# Recognition of UDP-glucose 4-epimerase by a minibinder

The target is UDP-glucose 4-epimerase from Actinomycetota.

Target sequence: MVALRYHNVYGPGMPRDTPYSGVAAIFRSAVEKGKPPKVFEDGGQMRDFVHVDDVAAANLAAVHLGEADRDGFTAVNVCSGRPISILQVATAICDARGGSMSPAITGHYRSGDVRHIVADPARAARVLGFRAAVDPGEGLREFAFAPLR

Starting minibinder: MKKLTEKEKIEAAKIFIWNLLEKVAEEAKEKGIELDESGVLVKLGGNVYYINNGVAFELSPDIDLEEIYEEALKELQQ

All structures here are computed, and the effects on binding are estimates from those models, untested by experiment.

## The first helix and first strand

The K14F and L44Y mutant, set against the starting design, is predicted to be a far weaker binder. In the binder's first helix, K14 lies against target V52 and forms a salt bridge with target D53; in its first strand, L44 rests on target M1. Phenylalanine cannot keep that charge pair, which may contribute, but the mutant has no reliable modeled placement and neither edit can be singled out.

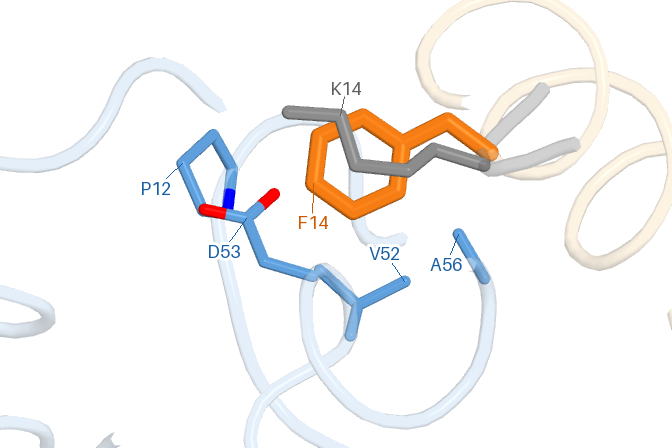
K14F, with the old side chain gray, the new one orange, and target P12, V52, D53 and A56 blue. Only one of the repeated predictions is pictured each time, with dashes for its possible hydrogen bonds; the text follows the consensus of the predictions, so the two can differ.

If V42G is made instead, the binder is expected to bind about equally well. The strand's valine sits against target F73, whereas glycine only grazes target L4. That nonpolar contact seems to contribute little in the starting design, which remains the best design so far.

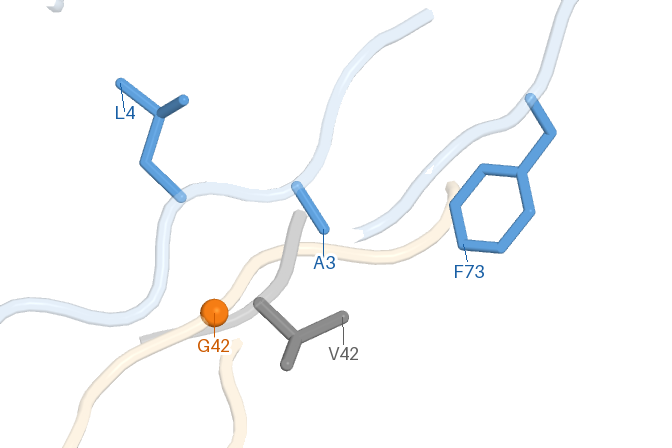
V42G beside target A3, L4 and F73.

With W18N, the binder is expected to bind less tightly. The helix's tryptophan spreads across target V9, Y10, G11, G13, M14, P15 and V52, and hydrogen-bonds to the backbone of target P12. With asparagine, the binder's placement becomes uncertain. A small amide probably cannot replace the broad indole surface, and W18 stays.

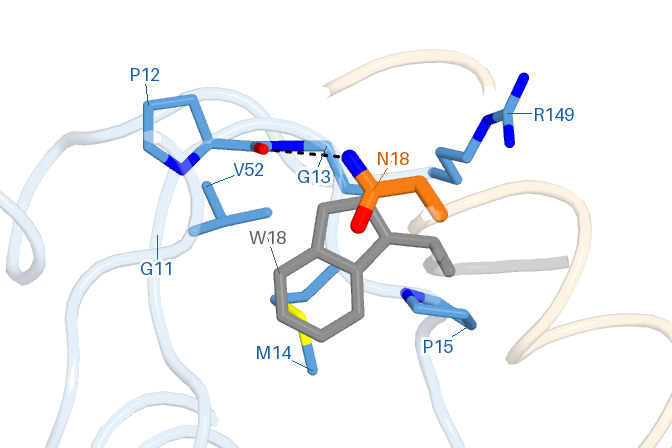
W18N with target residues G11 through P15, V52 and R149.

The K9L and I15L mutant is a roughly equivalent binder in the predictions and is not kept. Both helix positions are peripheral: before and after, binder residue 9 just brushes target L60, and residue 15 target R149. Neither leucine gains a substantial contact.

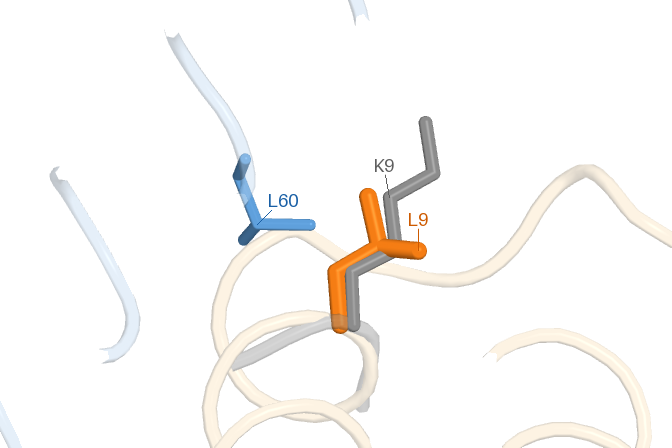
K9L near target L60.

## The connecting loop and the surrounding fold

If I10K and E37D are made, the binder is predicted to bind far better, and this mutant becomes the best design so far. Helix residue 10 leaves target A56, A57 and L60 to lie against the acidic D53. In the binder's loop, E37 only skims target H7 and N8, but D37 forms a salt bridge with target R47. Nearby, the backbone of binder S38 gains a hydrogen bond to target R5, binder V40 trades packing on R5 for a backbone bond with target Y6, and binder L41 meets target A3. Better charge matching is a plausible cause, though each edit's share is unknown.

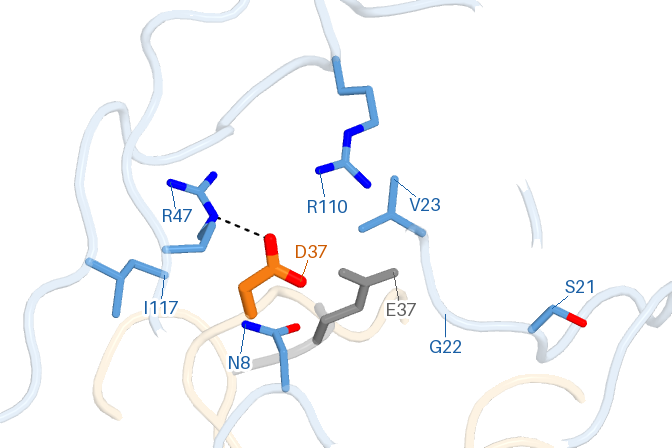
E37D among target residues including N8, R47, R110 and I117.

With F16D and L20A, the binder is expected to bind less tightly, so both are dropped. These helix residues lightly touch target Y6, and F16 also target N59; neither replacement holds a contact. The binder shifts, and the backbone bond with target Y6 passes from its V40 to its G39. The larger nonpolar side chains may help position the helix against the strand.

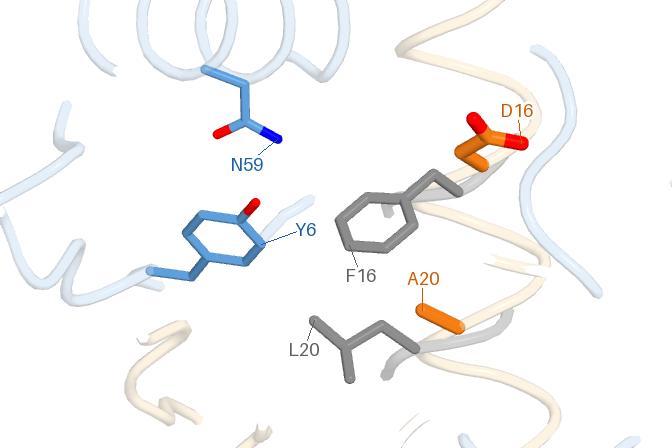
F16D and L20A near target Y6 and N59.

The F57K mutant, set against the best design so far, is a stronger predicted binder and is carried forward. Neither residue at this third-strand position makes lasting contact with the target, so the effect is presumably indirect. Binder W18 gains packing on target P12, and the backbone of binder D37 bonds to target N8. Binder V40 returns to target R5 and gives up its bond with Y6, while binder I17 loses target A56 and binder S38 its backbone bond to R5.

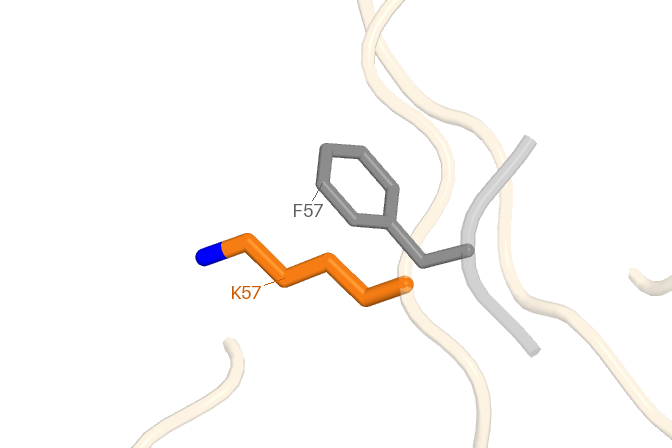
F57K, with no target residue close enough to be drawn.

If I15D and L41D are made, modeled binding is far worse, and neither is kept. Binder L41 lies against target Y6 and pairs with its backbone. D41 instead forms a salt bridge with target R5, while the backbone pairing moves to binder V40 and V42. Residue 15 still only grazes target R149. The new salt bridge may not repay the altered pairing, or aspartate may destabilize the helix.

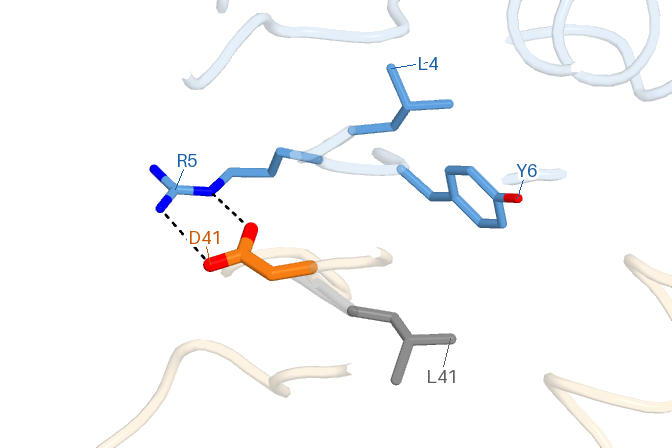
L41D beside target L4, R5 and Y6.

## The helix and its periphery

With W18K and S60I, the binder is expected to bind far less tightly, and both are discarded. No dependable bound arrangement emerges. Binder S60, in a loop, has no regular target contact to lose, whereas W18 covers the target loop around P12. Given the result for W18N, loss of the indole is the likelier cause.

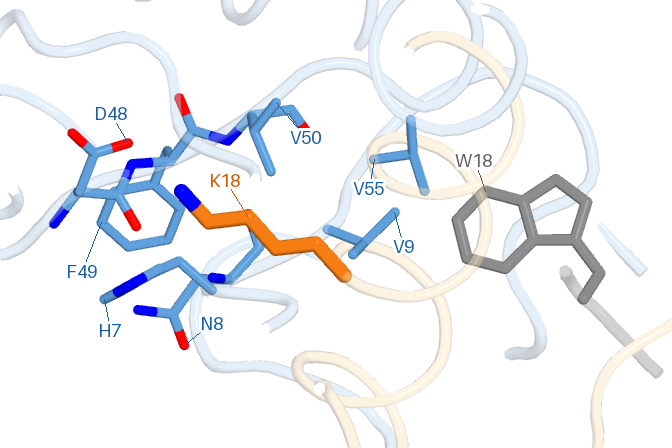
W18K laid onto the earlier design's pose, with target H7, N8, V9, D48, F49, V50 and V55.

The N19Y and L35D mutant is computed to be a far weaker binder and is set aside. Helix residue 19 exchanges a hydrogen bond to target R149 for packing, and loop residue 35 loses its hold on target Y20. The binder shifts, losing the contact of its W18 with target P12 and the bond from its D37 to target N8. Aspartate is a poor partner for an aromatic face, but either edit could be responsible.

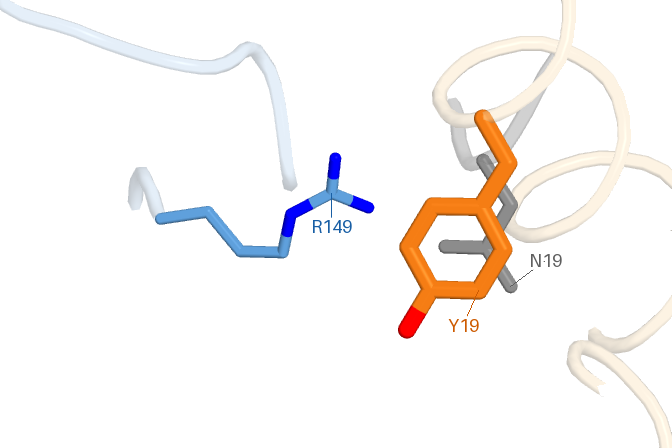
N19Y beside target R149.

If E27Q and A56V are made, the binder is predicted to bind better, giving a new best design so far. Neither helix residue 27 nor third-strand residue 56 steadily touches the target, before or after, so the contacts do not explain the gain. Valine's preference for strands could help the binder's own fold.

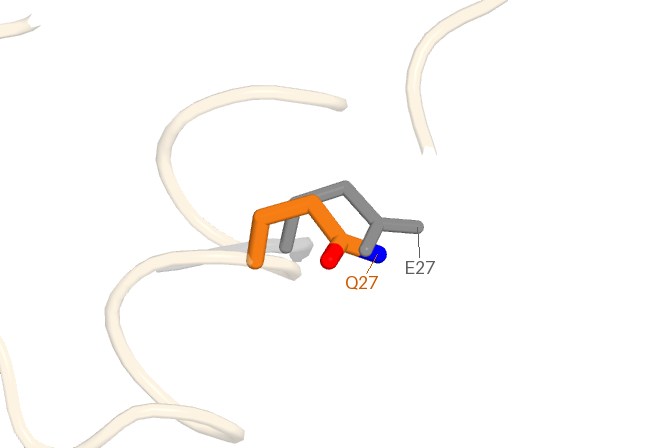
E27Q, with no target residue near enough to appear.

## The strand edge and its neighbors

With K10W and V40L, the binder is expected to bind much less tightly, and neither edit is retained. W10 keeps contact with target D53 and adds A57 and L60, but lacks lysine's charge. Binder residue 40 leaves target R5 and takes over the backbone bond with target Y6 from binder L41; binder D37 loses its bond to target N8. Broader packing apparently fails to offset the lost charge or the changed pairing.

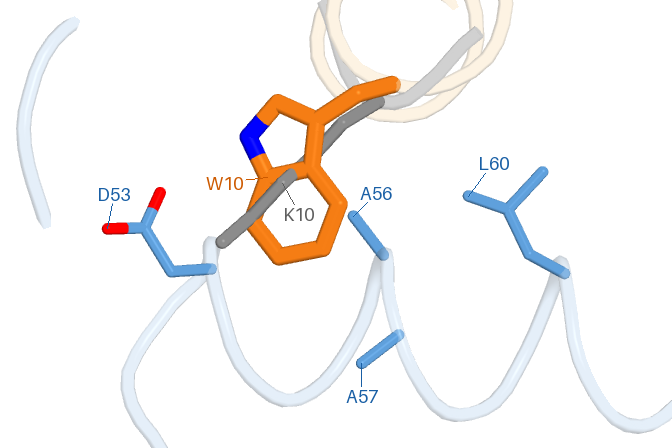
K10W with target D53, A56, A57 and L60.

The V40G mutant, set against the best design so far, is a far weaker predicted binder, so valine stays. Its packing against target R5 gives way to glancing contact with R5 and Y6, and binder K43 no longer rests on Y6. This lone edit shows that the position matters in the models, probably because valine both supplies surface and favors an extended backbone.

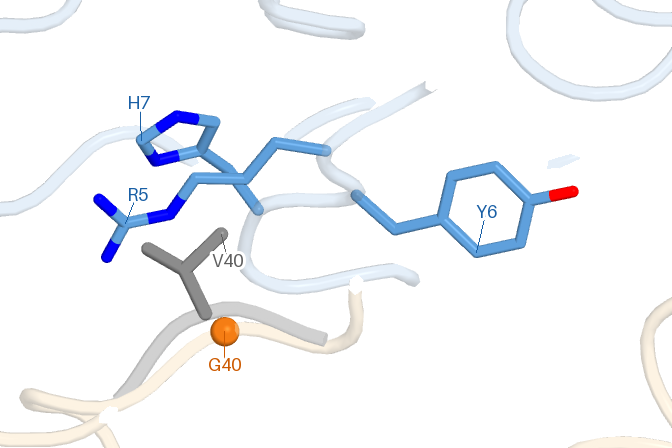
V40G beside target R5, Y6 and H7.

If K10I and L41A are made, the binder is expected to bind far worse, and both are rejected. I10 leaves target D53 and only skims A56 and L60. A41 loses both packing and backbone pairing with target Y6, and binder V40 and V42 take up the pairing. The mutant containing L41D rearranges similarly, suggesting that leucine helps set the strand's alignment, although losing K10 may also matter.

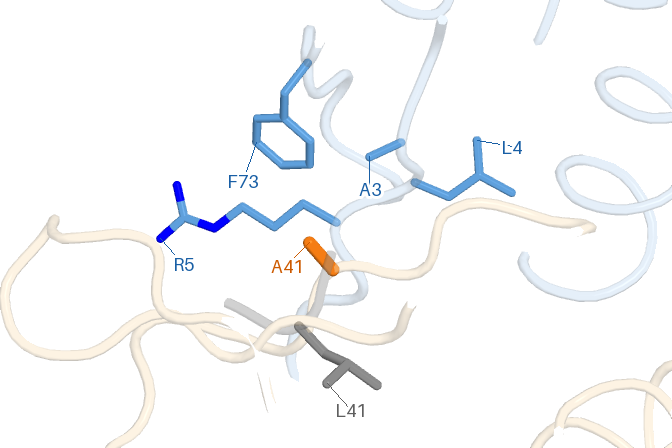
L41A, with the old binder laid onto the new pose, near target A3, L4, R5 and F73.

With K43F and L44H, the binder is predicted to bind less tightly, and the pair is not adopted. F43 preserves the backbone bond with target L4 and the packing on Y6. H44 keeps target M1 and A3 but exchanges F73 for a hydrogen bond to the backbone of target G72, while binder L41 stops packing against Y6. This largely nonpolar patch may suit leucine better, though the edits are not separated.

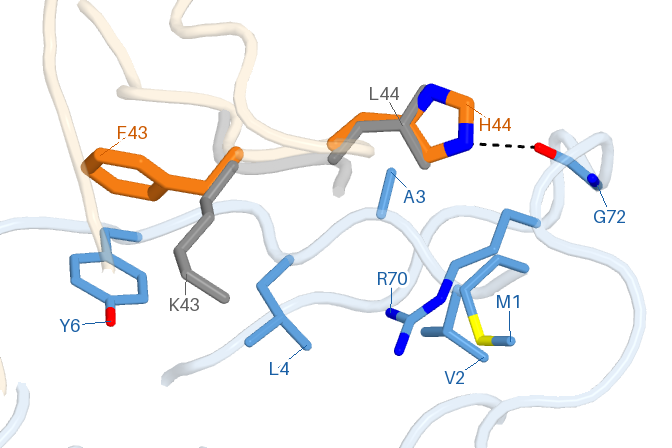
L44H and K43F with target residues including M1, A3, L4, Y6 and G72.

The L35A and K43Y mutant is a much weaker binder in the models and is also left behind. A35 still meets target Y20, and Y43 keeps the backbone bond with target L4 while its side chain moves from Y6 to L4. Reduced coverage of these target tyrosines could contribute, but such modest changes do not fully explain so large a loss.

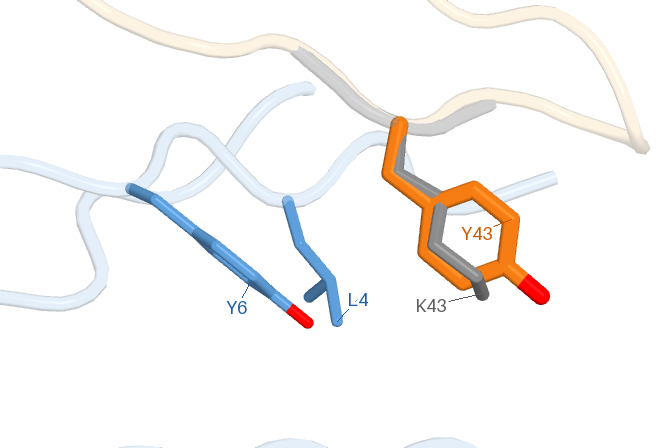
K43Y beside target L4 and Y6.

If D36N and K43M are made, the binder is expected to bind about equally well, leaving the best design so far unchanged. Loop residue 36 replaces its salt bridge to target R110 with simple packing, and M43 reproduces lysine's contacts with target L4 and Y6. Unless the edits offset each other, neither charge seems essential.

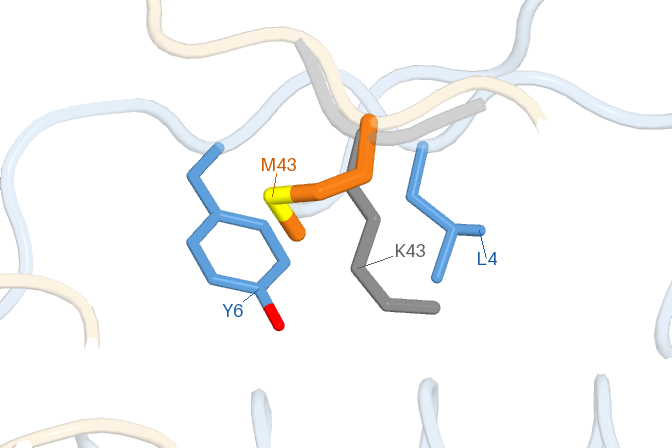
K43M beside target L4 and Y6.

## The interface as a whole

The best design overall carries I10K, E27Q, E37D, A56V and F57K. It is predicted to bind far better than the start, with a confidently modeled interface.

Final sequence: MKKLTEKEKKEAAKIFIWNLLEKVAEQAKEKGIELDDSGVLVKLGGNVYYINNGVVKELSPDIDLEEIYEEALKELQQ

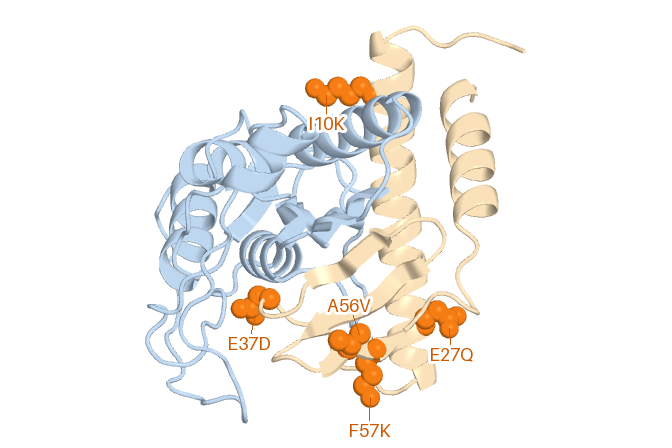
The final complex, with the target pale blue, the binder pale orange, and side chains that differ from the start as orange spheres.

On the binder's helix, the predictions favor tryptophan at 18 to cover the target loop around P12. Evidence from paired edits also supports lysines at 10 and 14 near target D53, large nonpolar residues at 16 and 20, and asparagine at 19 for target R149. In the binder's loop, it points to leucine at 35 against target Y20 and aspartate at 37, which pairs with target R47 and R110.

Along the binder's strand, the models favor backbone pairing of residues 41 and 43 with target Y6 and L4, supported by valine at 40 and, less certainly, leucines at 41 and 44 and a long, flexible side chain at 43. Away from the interface, lysine is preferred to phenylalanine at 57. The clearest things to avoid are replacing W18 with a smaller polar residue and putting glycine at 40. Aromatic residues at 43 and smaller residues at 35 or 41 appear only in mutants predicted to be weaker, even when a new salt bridge or hydrogen bond comes with them.